A leucine on a helix of the TATA-box-binding protein from Euryarchaeota lies at the centre of the site that this nanobody covers in the model. All structures and outcomes here are computed predictions, not measurements, and real binding may differ.

Target sequence: MASADLKTDLNLNAIALGLGLENIEYEPEQFPGLVYRIKQPKVVVLIFSSGKLVVTGGKSPEECEEGVHIVRMQLENMGLL

Starting nanobody: QVQLQESGGGLVQAGDSLRLSCAASGRISTLLAMGWFRQAPGKEREFVAASADGNYVADSVKGRFTISRNNAKNTVYLQMNSLKPEDTAVYYCVALVLELDRGTGYPKLYQYWGQGTQVTVSS

The two are predicted to dock like this:
């Protein structure tokens, strides 16, 4: 499990639209974070509107860190960061 | 339950502008976001822009494309300026809607897609 801080507020509705509902779980009445499931590496990234990320499910700390990098790059490319 | 209709596509020359429109209709409970994706032949579908509480555009089109929204009409617009041959694609409208799940009664997110509109930019 790893954590990161993107150090900016995030629009979770825009992120949900951009990542696609097939890859995420987002039920803000039940849990304030957006759950993003990455296939390669196989990790789960929790994305919060505060810019905090929590990564779990990887086989190693390196896979969790790669998950953070993937999310950061995806959000940057979409202009959401 | 929600239907999206794109319009405004066509064939243009490099450097031209186009404005795409997308109107959402049907039973619309809470419209959380609208946006655009595009897909060129042989490529993966690519995020272009989203309008929610703010407006967001992909880095690849920043400075050339602008998204705007008319909330009263549930309509989103994509203004595409300085078009390049690389922008040639089918452009899809997408909407994120919060609806009550009929089976459980709890809020659930649904994502709706339009059928797409072709934009072709010739050099």
């Amino acid at each position: 499990m790893a954590s990161a801080d993107l150090k900016t507020d995030l629009n979770l509705n825009a992120i949900a639209l951009g990542l696609g509902l097939e890859n995420i779980e987002y039920e803000p009445e039940q849990f304030p974070g957006l759950v993003y499931r990455i296939k390669q590496p196989k990790v789960v990234v929790l994305i919060f509107s505060s810019g905090k990320l929590v990564v779990t499910g990887g086989k190693s700390p390196e896979e969790c860190e790669e998950g953070v990098h993937i999310v950061r790059m995806q959000l940057e490319n979409m202009g959401l960061l | 339950q929600v239907q999206l209709q794109e319009s405004g596509g066509g064939l243009v020359q490099a450097g031209d502008s186009l404005r795409l429109s997308c109107a959402a209709s049907g039973r619309i409970s809470t419209l959380l976001a609208m946006g655009w994706f595009r897909q060129a032949p042989g490529k993966e579908r690519e995020f272009v822009a989203a309008s929610a509480d703010g407006n967001y555009v992909a880095d690849s089109v920043k400075g050339r494309f602008t998204i705007s929204r008319n909330n009263a009409k549930n309509t989103v617009y994509l203004q595409m300026n300085s078009l390049k041959p690389e922008d040639t694609a089918v452009y899809y409208c997408v909407a994120l809607v919060l609806e009550l799940d009929r089976g459980t009664g709890y809020p659930k997110l649904y994502q709706y897609w339009g059928q797409g509109t072709q934009v072709t930019v010739s050099s």

Numbering is sequential along each chain, with no antibody scheme applied. The central leucine is target L17, which initially meets binder F37, V94 and Q111. Around it lie helical N13, A14 and G18, loop residues including L21, Y26, P28 and E29, and another helix bearing N77 and M78. Each variant edits the binder and is compared with its parent, the best design so far.

What do L96Y and Y110S do together in CDR3? They bring a large predicted loss. In the parent, L96 rests against target N13 and L21, while Y110 only grazes L21. The variant cannot be placed reliably, so its contacts are unknown, and this pair alone cannot show which edit is responsible.

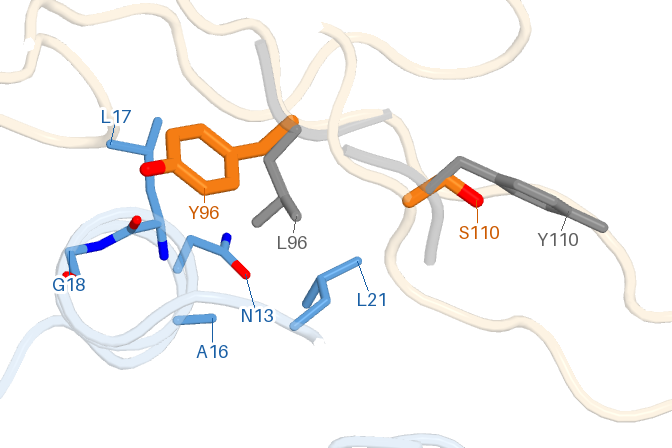
L96Y and Y110S are overlaid on the parent's pose near target N13, L17 and L21, with old side chains gray, new ones orange and target residues blue. Throughout, dashed lines are the polar contacts of just the one model drawn; the text counts only contacts that most of the models share.

How does Y106H with Y110M fare? The modelled interaction gets stronger, and this variant becomes the parent. H106 gives up the tyrosine's faint contact with target Q30, M110 still just brushes target L21, and binder Q111 loses its hydrogen bond to the L17 backbone. These contacts do not explain the gain.

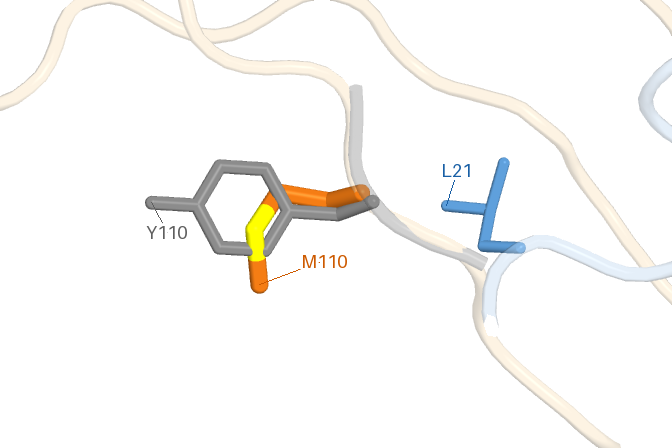
Y110M is shown beside target L21.

What about Q111M, at the end of CDR3? Predicted binding is improved, and the edit is kept. The glutamine touches target L21 and hydrogen-bonds to its backbone. Methionine forgoes that bond but lies against both L17 and L21, and binder L98 gains contact with target P28. A flexible, nonpolar side chain probably suits the two leucines better than an amide does.

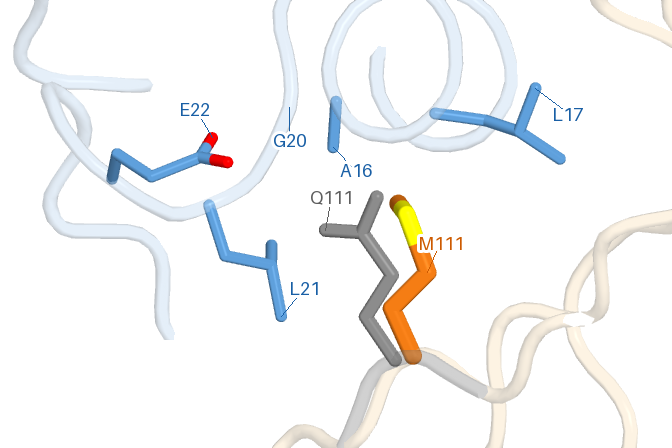
Q111M appears with target L17, G20 and L21.

What happens with two new phenylalanines, V57F and L96F? The variant ranks far lower. V57 in CDR2 only skims target M78 and G79, whereas L96 sits firmly against N13 and L21. No dependable pose emerges for the variant, and either ring could be at fault.

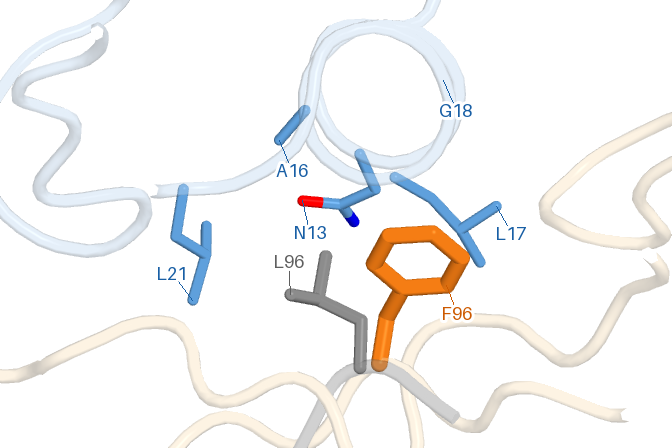
L96F is laid onto the parent's pose by target N13, L17 and L21.

Does M110G make a difference? Predicted binding is essentially unchanged, so the parent stays. Glycine, like methionine, hardly reaches target L21, which suggests that this side chain contributes little. Binder L109 gains contact with target P28, and binder M111 with G20, without a net benefit.

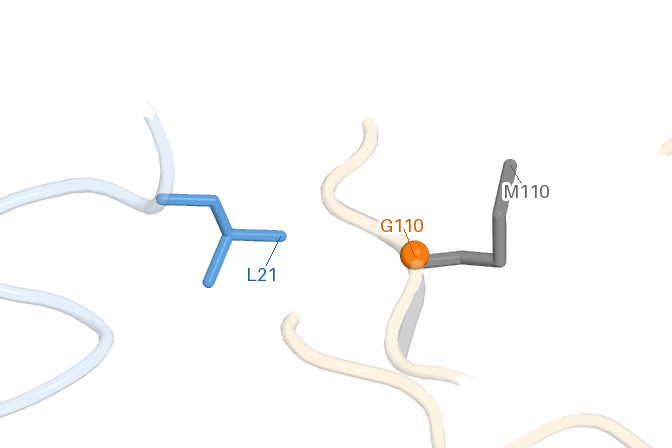
M110G is drawn next to target L21.

How do M34L in CDR1 and A58W in CDR2 perform? The pair underperforms in silico. Position 34 remains at the fringe of target L17. Where A58 lightly touches target N77, M78 and G79, tryptophan settles against N77, and binder A33 gains contact with L17. The added contacts leave the loss unexplained, and neither edit can be singled out.

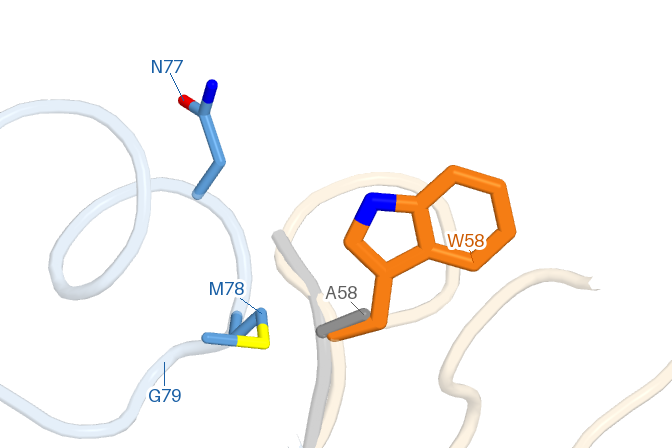
A58W is shown with target N77, M78 and G79.

What does L98V do in CDR3? The modelled interaction gets weaker. Leucine lies against target P28 and E29, while valine keeps no consistent contact, although binder M111 picks up target G20. Valine is also nonpolar but one carbon shorter, so reach seems to matter here.

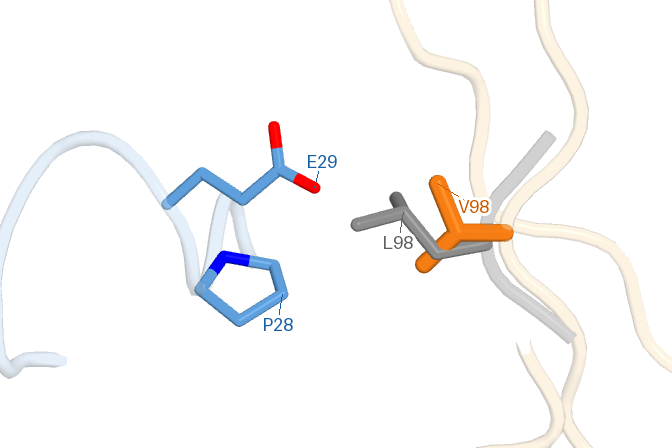
L98V appears near target P28 and E29.

What follows from L32G in CDR1? Predicted binding is sharply reduced. Leucine rests on target N13, which glycine scarcely reaches, and binder L98 also loses P28 and E29. Removing this side chain may cost both a direct contact and support for the neighbouring CDR3.

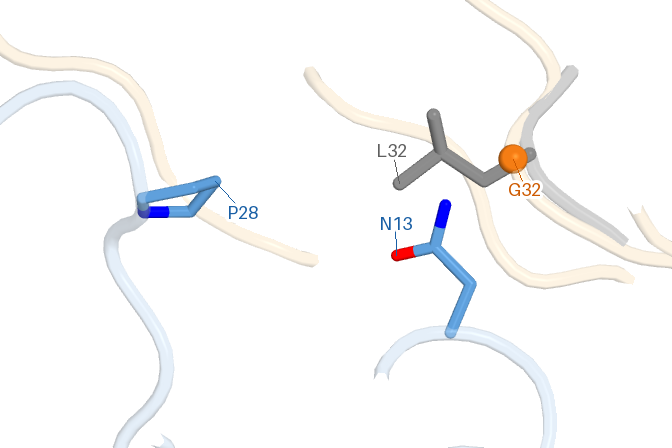
L32G is drawn with target N13 and P28.

How does Y56F combined with L96F compare? It ranks far below the parent. Y56 in CDR2 lies against target N11, A14 and L80, and L96 against N13 and L21. The variant has no trustworthy placement, and the effect of losing the tyrosine hydroxyl cannot be separated from that of enlarging residue 96.

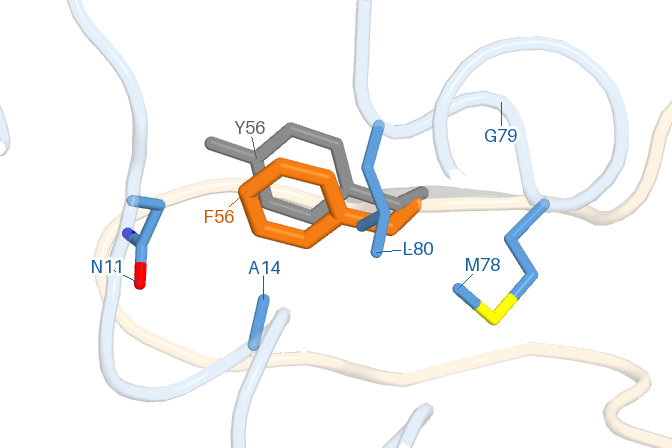
Y56F is overlaid on the parent's pose among target N11, A14 and L80.

What if L109D puts a charge into CDR3? The result is a large predicted loss. Leucine contacts target L21 and Y26, but aspartate retains only L21. Binder L98 loses P28 and E29, while binder P107 gains contact with E29. A short, charged side chain is probably costly to strip of water beside this hydrophobic patch.

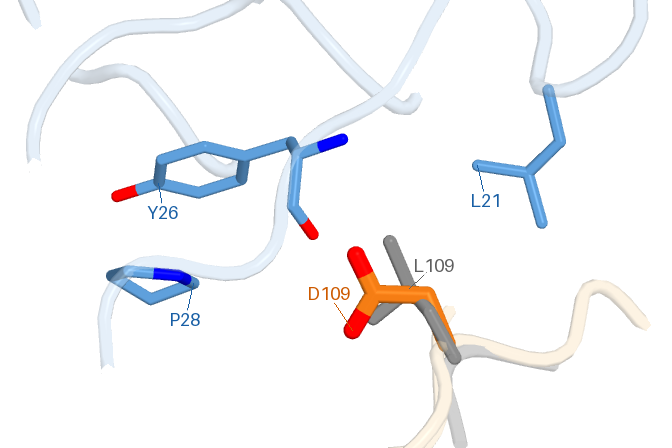
L109D is shown by target L21, Y26 and P28.

What is the effect of A33V in CDR1? The modelled interaction gets much weaker. Alanine only grazes target N13 and L17, yet with valine the model finds no convincing arrangement. Light contact need not mean spare room, and a branched side chain may crowd the interface or disturb its own loop.

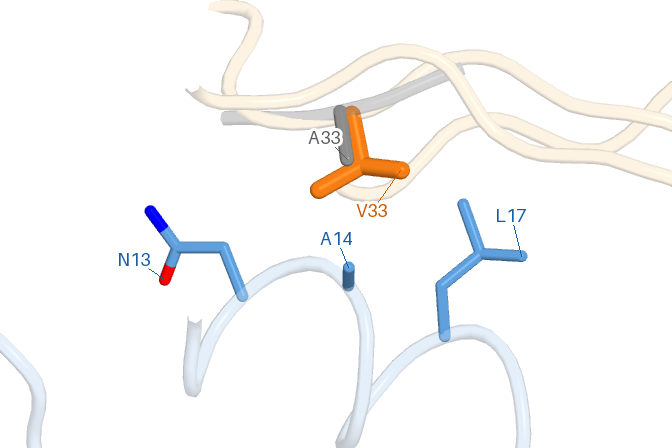
A33V is laid onto the parent's pose near target N13, A14 and L17.

How does L96Y do on its own? It underperforms by a wide margin in silico. Leucine's fit against target N13 and L21 gives way to an uncertain pose. Tyrosine is thus enough for a large predicted loss without Y110S, perhaps because of its bulk or its hydroxyl.

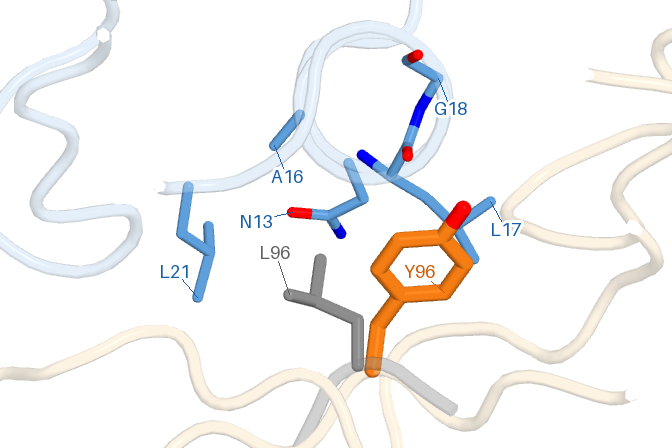
L96Y is superimposed on the parent's pose beside target N13, L17 and L21.

What comes of pairing D59N with L109F? Predicted binding is reduced. N59 keeps the backbone-to-backbone hydrogen bond with target N77 and adds one to the E76 backbone, but loses its packing against N77. F109 retains target L21 and Y26 and reaches P28, while binder L98 loses P28 and E29. The ring may displace L98, though either edit could account for the outcome.

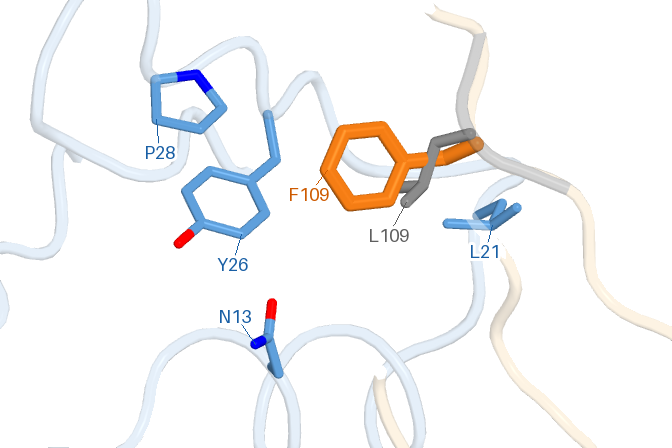
L109F appears with target L21, Y26 and P28.

Where does P107G in CDR3 rank? It ranks higher and becomes the parent. Proline and glycine both make only glancing contact with target E29, so the contacts offer no explanation. Glycine allows backbone angles that proline forbids, which might let the loop settle more comfortably.

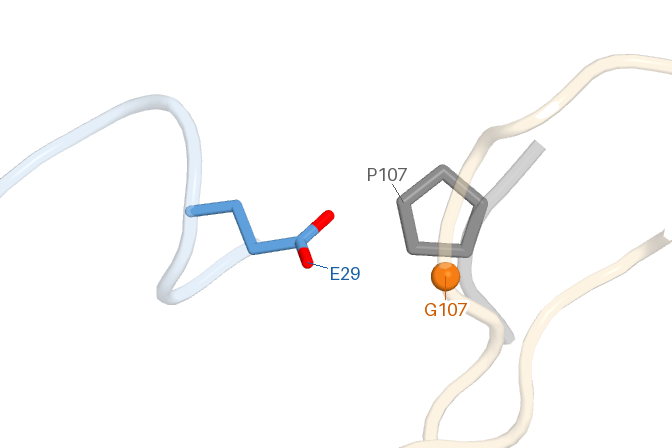
P107G is drawn beside target E29.

What does L96F do alone? It gives a large predicted loss. The parent's leucine again meets target N13 and L21, and the variant cannot be positioned with confidence. Since phenylalanine lacks tyrosine's hydroxyl, the bulky, flat ring they share is the likelier problem.

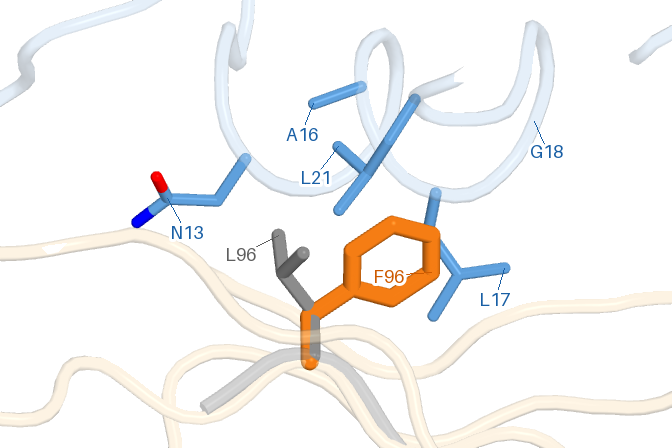
L96F is overlaid on the parent's pose with target N13, L17 and L21.

How does V94Q, at the base of CDR3, fare? Predicted binding is greatly reduced. Valine sits directly against target L17, and with glutamine no reliable complex is predicted. A longer, polar side chain probably fits poorly against this leucine, whose side chain offers no hydrogen-bond partner.

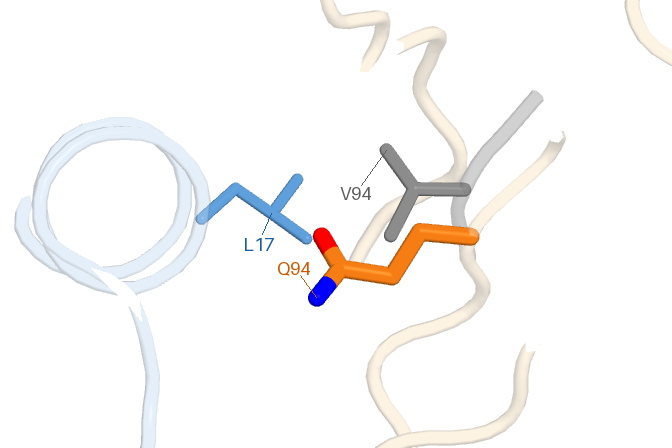
V94Q is shown next to target L17.

What about M110V? It ranks about level with the parent and is not carried forward. Valine brushes target L21 just as methionine does. With glycine giving a similar result, this position appears tolerant of changes in size.

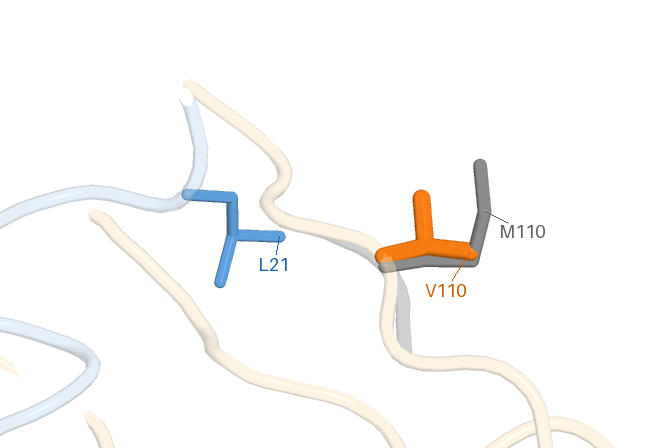
M110V appears beside target L21.

What does A33M bring? The modelled interaction becomes far weaker. Alanine's light contact with target N13 and L17 is replaced by an unresolved pose. Flexible methionine fares much as branched valine does, which points to size as the probable limit.

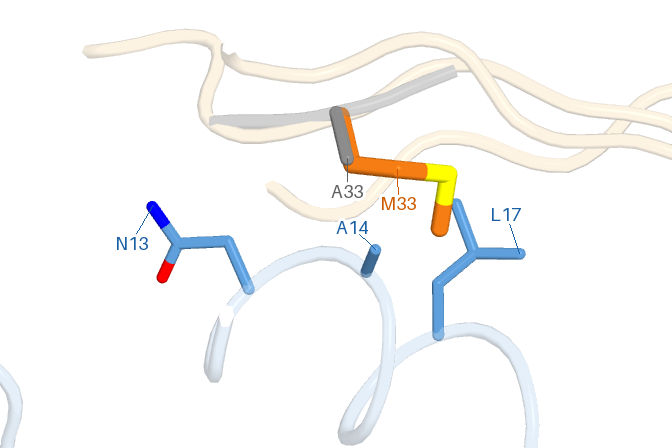
A33M is laid onto the parent's pose by target N13, A14 and L17.

The best design overall carries Y106H, P107G, Y110M and Q111M. It far outperforms the starting nanobody in silico, and its interface is predicted with confidence.

Final nanobody: QVQLQESGGGLVQAGDSLRLSCAASGRISTLLAMGWFRQAPGKEREFVAASADGNYVADSVKGRFTISRNNAKNTVYLQMNSLKPEDTAVYYCVALVLELDRGTGHGKLMMYWGQGTQVTVSS

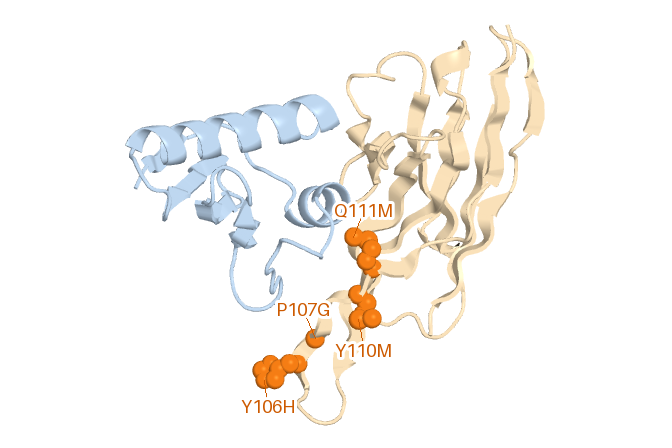
The whole final complex shows the target in pale blue and the binder in pale orange, with side chains that differ from the start as orange spheres.

The predictions favor a closely fitted, nonpolar surface over target L17 and L21. Binder V94, L96, L109 and M111 supply it, with L109 also reaching target Y26, while framework F37 and F47 cover L17 and G18. Around this core, binder L32 rests on target N13, and L98 has the length to reach P28 and E29. Binder Y56 meets target N11, A14 and L80, and D59 bonds to N77 through its backbone, although no variant isolates these two positions or tests the framework pair.

The favored side chains are methionine over glutamine at 111, glycine over proline at 107, leucine at 96 and a small alanine at 33, with some freedom at 110. The edits to avoid, as modelled, are aromatic rings at 96, added bulk at 33, shorter side chains at 32 or 98, a polar amide at 94 and a negative charge at 109.